A nanobody against a HigA family antidote protein

Our starting design is a nanobody that sits against a largely helical target, using its framework as well as all three CDR loops. The target is an addiction module antidote protein of the HigA family, from Alphaproteobacteria, and the sequence may cover just one domain.

Target: MARIVSRCPTHPGALLREDVIPATERSKAEIARLLGISRQHLYDILAERKPVSPEVGVRLGKLFGNGPGLWIRMQAAYDEW

Starting design: EVQLQASGGGFVQPGGSLRLSCAASGSISSLILVGWFRQAPGKEREFVSAIIIKRPDESYYADSVKGRFTISRDNSKNTVYLQMNSLRAEDTATYYCAPGNLSRIDGGYDYWGQGTQVTVSS

In silico complex, binder last:
């Protein structure tokens, strides 16, 4: 997992905000409900103010069908910065 | 919308190597991330590796492949590669490349394109 990092790694919230959620054509309120978190919690993740916790990462992986690994790895790299 | 197509699979002996290619139908620079995922029969699709398109030195690997697989992008060719070394029987799966989205929210179809089969057997 450790890699040479010369700048802040990409927060998984950026991927959600810019790519994943827009592709669903669903409201952020609906996405928050499906993830089992508040709308404000989701907004904080998308604004990169709060992390994707391991629990939320698992739910993202199930909801979007790409498994938890992507989300957990991205957040871990961001946290090590 | 950029569509991605995986290719380069085949049969290989344990310890062997293969390089998979992920070719984009449009400019890959419009994507944030390209990932490799794999699915063996009867199992859920799992994350293998990903690369941040605008930051190619930023890549991620599942623990099971780290040190054996390398993801890369060729700046001159609209393509992402997955170099797979030291292959094991457990790596046998259909491999897909996809942008970092694609959803199954409606319980319905998500579009991953066709995959490429990798079979590792003695």
């Amino acid at each position: 997992m450790a890699r040479i990092v010369s700048r802040c790694p990409t927060h998984p919230g950026a991927l959600l905000r810019e790519d994943v959620i827009p592709a669903t054509e669903r409201s952020k309120a609906e996405i928050a409900r499906l993830l089992g978190i508040s709308r404000q919690h989701l907004y904080d993740i998308l604004a990169e103010r709060k992390p994707v916790s391991p629990e939320v990462g698992v739910r993202l992986g199930k909801l979007f069908g790409n498994g938890p690994g992507l989300w957990i790895r991205m957040q871990a790299a961001y946290d090590e910065w | 919308e950029v569509q991605l197509q995986a290719s380069g699979g085949g049969f290989v002996q344990p310890g062997g190597s293969l390089r998979l290619s992920c070719a984009a139908s449009g400019s890959i620079s419009s994507l944030i991330l390209v990932g490799w995922f794999r699915q063996a029969p009867g199992k859920e699709r799992e994350f293998v590796s990903a690369i941040i398109i605008k930051r190619p030195d930023e890549s991620y690997y599942a623990d099971s492949v780290k040190g054996r697989f390398t993801i890369s992008r060729d700046n001159s060719k609209n393509t992402v590669y997955l170099q797979m070394n030291s292959l094991r029987a457990e790596d046998t799966a259909t491999y897909y490349c996809a942008p970092g989205n694609l959803s199954r929210i409606d319980g319905g179809y998500d579009y991953w394109g066709q995959g490429t089969q990798v079979t590792v057997s003695s």

Numbering runs sequentially along each chain, without an antibody scheme. All structures and binding effects here are computed, not measured, and may be mistaken.

CDR1 lies against the target's L15, E18, D19 and M74, CDR2 meets the loop from R7 to T10, and CDR3 reaches D19, T24, R26, L63 and F64. The framework covers target residues from N66 to A77. Each variant is built on, and compared with, the current lead, which initially is this design.

1. Modeling suggests that, upon L33I, the binder retains its affinity for the target. This CDR1 side chain keeps the target's L15 and trades M74 for L70. The binder also resettles, gaining contacts around the target's L15, D19 and V20 while losing some along R7 to P9. These exchanges seem to balance, and the lead is unchanged.

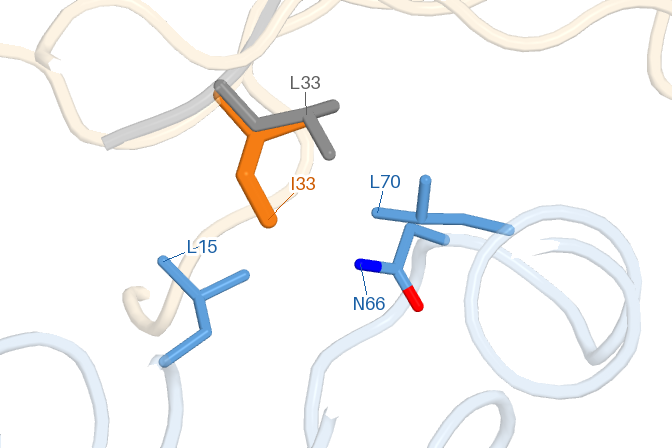
L33I, with the old binder laid onto the new pose, shows the old side chain in gray, the new in orange and the target's L15, N66 and L70 in blue. Each close-up shows one of several predicted models, with close polar atoms joined by dashes; a bond that most other predictions lack is treated as absent in the text.

2. If I105V is introduced, binding is predicted to stay about the same. In CDR3, isoleucine rests against the target's T24, R26, L63 and F64, whereas the shorter valine reaches only T24 and R26. That extra reach apparently matters little here, and we keep isoleucine.

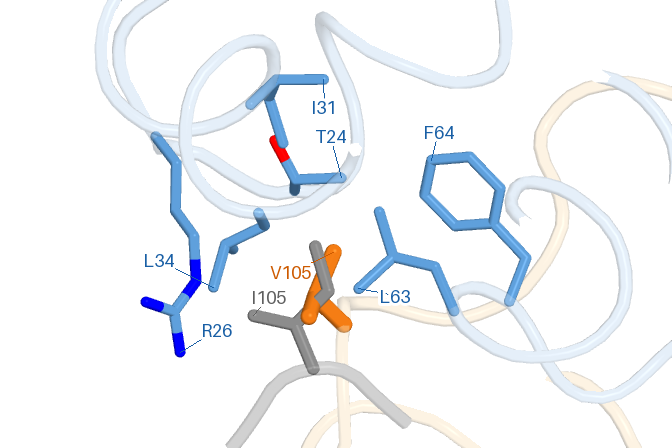
I105V is shown with the target's T24, R26, L63 and F64.

3. The binder with N101G should bind as avidly as the current lead. This CDR3 position gives up its contact with the target's D19 and forms a backbone-to-backbone hydrogen bond with F64, while the binder resettles much as in variant 1. The asparagine side chain looks dispensable, but the substitution is not adopted.

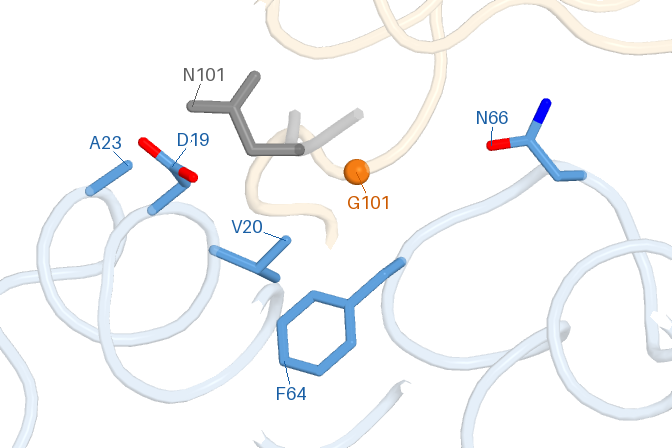
N101G is shown with the target's D19, V20 and F64.

4. I52P is a predicted loss for binding. In CDR2, isoleucine only grazes the target's T10 and M74, and proline makes no lasting contact. So small a change in contacts hardly explains the result. Proline may strain the local backbone, or the isoleucine's bulk may help support the loop. Isoleucine stays.

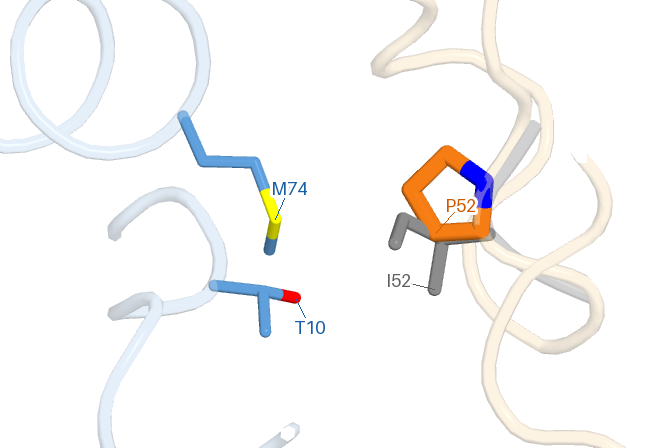
I52P is shown with the target's T10 and M74.

5. E58W is expected to render the binder far less potent at binding. This CDR2 glutamate lies against the target's P9 and T10 and hydrogen-bonds to T10, including its backbone. With tryptophan, the binder cannot be placed reliably, so we have no new contacts to read. Presumably a bulky ring cannot replace this polar fit, and glutamate stays.

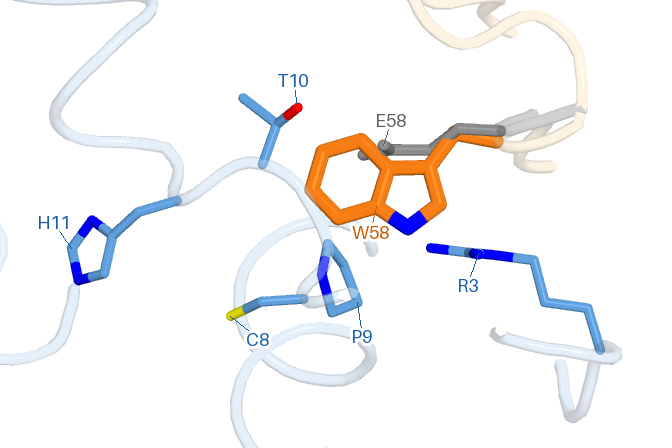
E58W, with the variant laid onto the earlier design's pose, is shown near the target's P9, T10 and H11.

6. We examine binding for the P56N variant, and the computed result is a gain over the current lead. Neither residue holds a contact with the target, but the binder moves. Its R55 leaves the like-charged target R7 and pairs with E18 and D19, while its I32, L33 and I52 gain the target's V20, L70 and L15, respectively. Removing proline may free CDR2 to sit better, although similar movements bring no gain in variants 1 and 3. P56N becomes the lead.

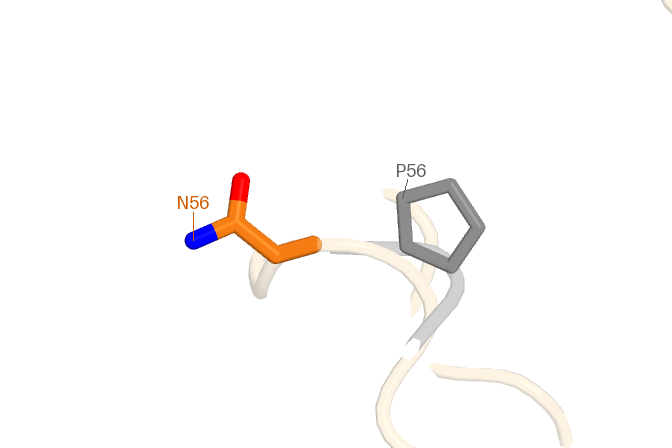
P56N is shown with the old binder laid onto the new pose and no target residue close enough to draw.

7. Modeling suggests that, upon R55S, the binder loses affinity. In the lead, this CDR2 arginine touches the target's T10, hydrogen-bonds to the A14 backbone and forms salt bridges with E18 and D19. Serine manages just a hydrogen bond to T10. The acidic patch seems to call for a long, positive side chain, so we keep arginine.

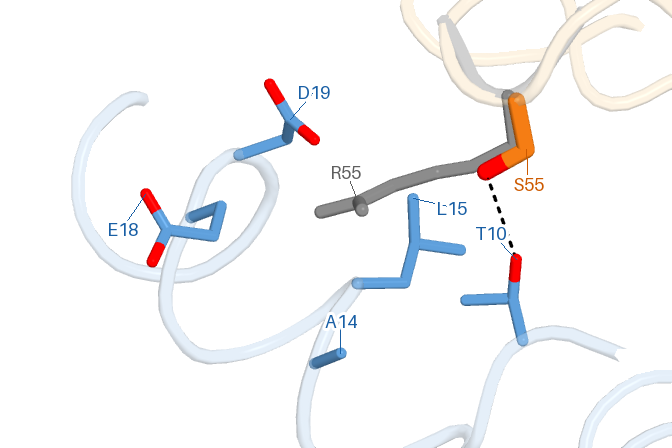
R55S is shown with the target's T10, A14, E18 and D19.

8. If L102F is introduced, binding is predicted to improve. Leucine in CDR3 merely brushes the target's F64, while phenylalanine nestles against V20, F64 and W71. A broad ring plausibly fills this hydrophobic patch better, enough to outweigh the lost contact between binder I32 and target L15. The lead is now P56N+L102F.

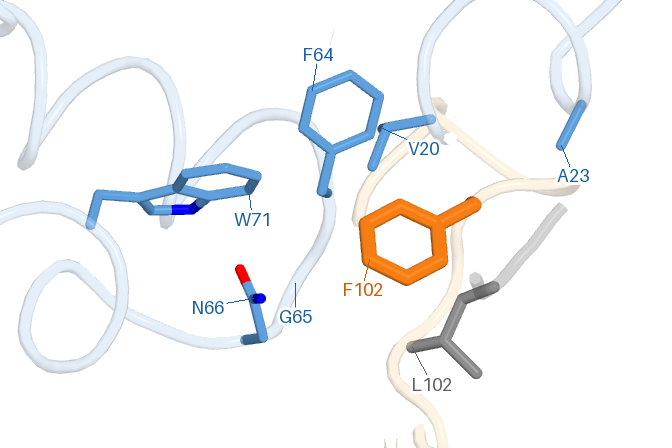
L102F is shown with the target's V20, F64 and W71.

9. The binder with F102M should bind less avidly than the current lead. Methionine loses the target's V20 and W71 and only skims F64 and G65, though binder I32 regains target L15. Leucine and methionine are both hydrophobic, so phenylalanine's advantage probably comes from its size and flat aromatic shape. We keep it.

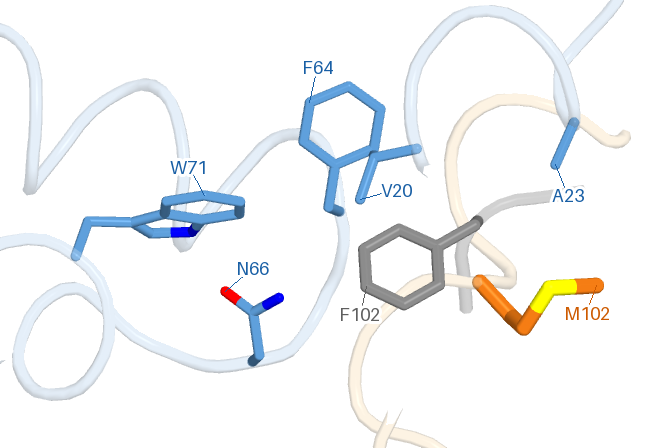
F102M is shown with the target's V20, F64 and W71.

10. I105L is predicted to be binding-neutral. Leucine keeps the target's R26, L63 and F64 and lets go of T24. Taken with the valine result, this suggests a site that accepts several aliphatic shapes. The lead retains isoleucine.

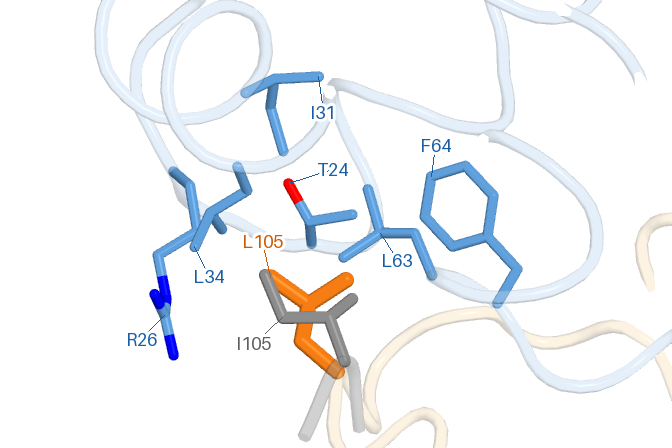
I105L is shown with the target's T24, R26, L63 and F64.

11. I52T is expected to render the binder far less potent at binding. In the lead's present pose, isoleucine sits against the target's L15 and L70. Threonine holds neither, and a new contact from binder R55 to L15 does not compensate. A smaller, polar side chain likely suits these leucines poorly. As with proline, giving up isoleucine's nonpolar bulk appears costly, so it stays.

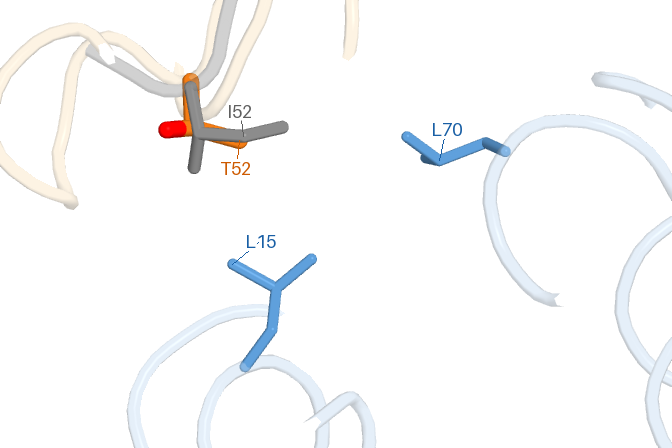
I52T is shown with the target's L15 and L70.

12. For the L33V variant, the computed result is parity with the current lead. Leucine now leans on the target's L70, which valine scarcely reaches, while binder I52 picks up target M74. As with isoleucine here, the exact aliphatic shape seems unimportant. We keep leucine.

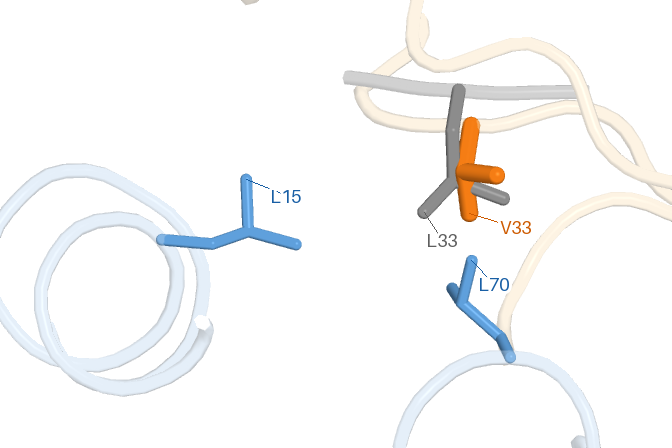
L33V is shown with the target's L15 and L70.

13. Modeling suggests that, upon G107Y, the binder retains its affinity. Neither glycine nor tyrosine at this CDR3 position engages the target in a sustained way. The ring apparently finds room but no partner, and we leave it out.

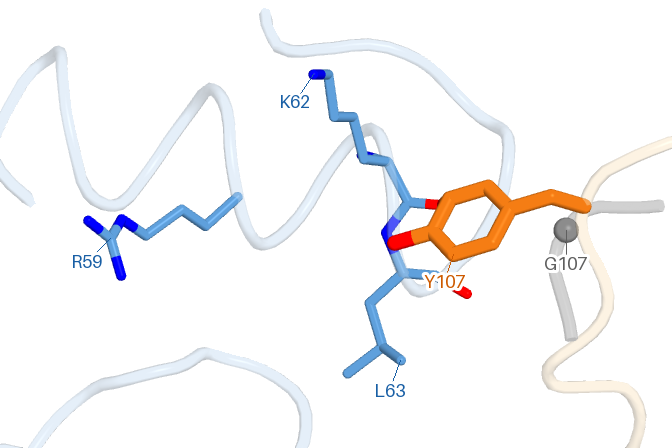
G107Y is shown with the target's R59, K62 and L63.

14. If N56R is introduced, predicted binding stays about the same. Asparagine lies at the fringe of the target's R7. Arginine makes fuller contact but brings like charges together, and the effects may cancel. That two such different residues serve equally fits the idea that losing proline is what helps. Asparagine stays.

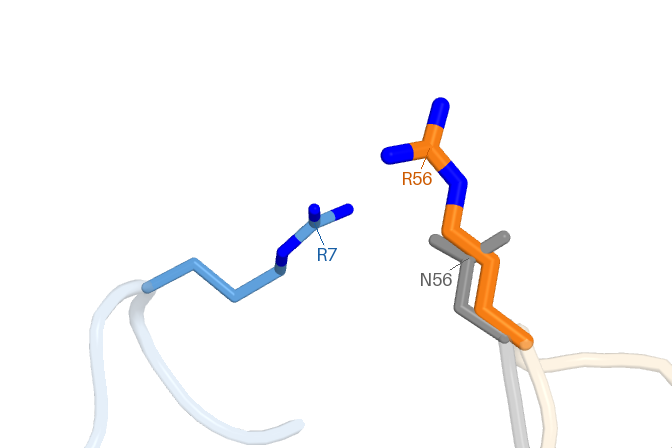
N56R is shown with the target's R7.

15. The binder with N101S should bind as avidly as the current lead. Both asparagine and serine make only glancing contact with the target's F64. Together with glycine, this suggests that the side chain contributes little, and the lead is unchanged.

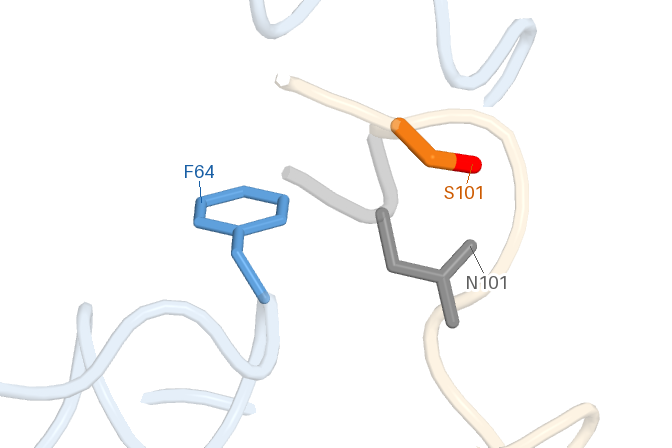
N101S is shown with the target's F64.

16. G100L is a predicted gain for binding. Glycine in CDR3 has no persistent contact, whereas leucine settles against the target's V20 and N66. Binder F102 also gains the target's A23 and T24, and binder I32 recovers L15. Leucine probably fills empty space and helps seat its neighbors, and we carry it forward.

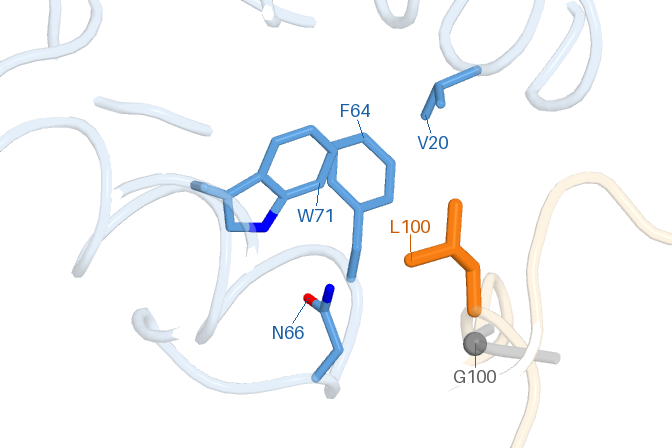
G100L is shown with the target's V20, F64, N66 and W71.

The best design overall is P56N+L102F+G100L, which is predicted to bind far better than the start, with a confidently modeled interface.

Final design: EVQLQASGGGFVQPGGSLRLSCAASGSISSLILVGWFRQAPGKEREFVSAIIIKRNDESYYADSVKGRFTISRDNSKNTVYLQMNSLRAEDTATYYCAPLNFSRIDGGYDYWGQGTQVTVSS

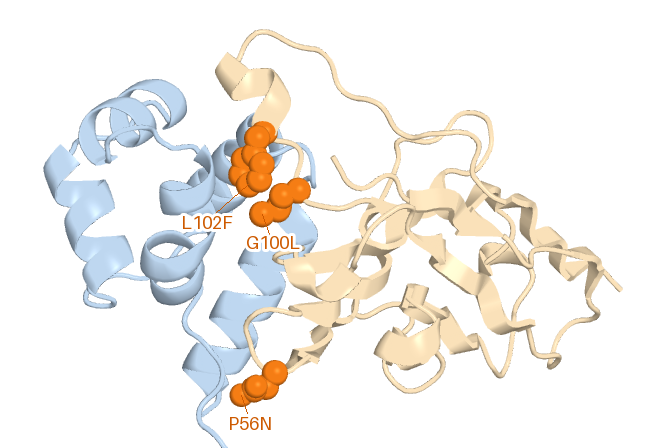
The whole final complex has the target in pale blue, the binder in pale orange and the side chains that differ from the start as orange spheres.

So what does this target want? The predictions favor well-fitted hydrophobic side chains: binder I52 against the target's L15 and L70, L100 against V20 and N66, and an aromatic F102, which ends up against A23, T24 and F64. They also favor particular polar partners, with binder R55 at the target's E18 and D19 and binder E58 hydrogen-bonded to T10, along with a residue other than proline at binder position 56.

The binder's I32, F37, F47 and Y60 add nonpolar contact, and its D63 and D106 form salt bridges with the target's R73 and R26, though no variant tests these positions. Binder positions 33 and 105 tolerate the aliphatic alternatives tried, 101 tolerates small residues, and tyrosine at 107 adds nothing. The predictions argue against proline or threonine at 52, a short neutral side chain at 55, a bulky ring at 58, and giving up the aromatic ring at 102.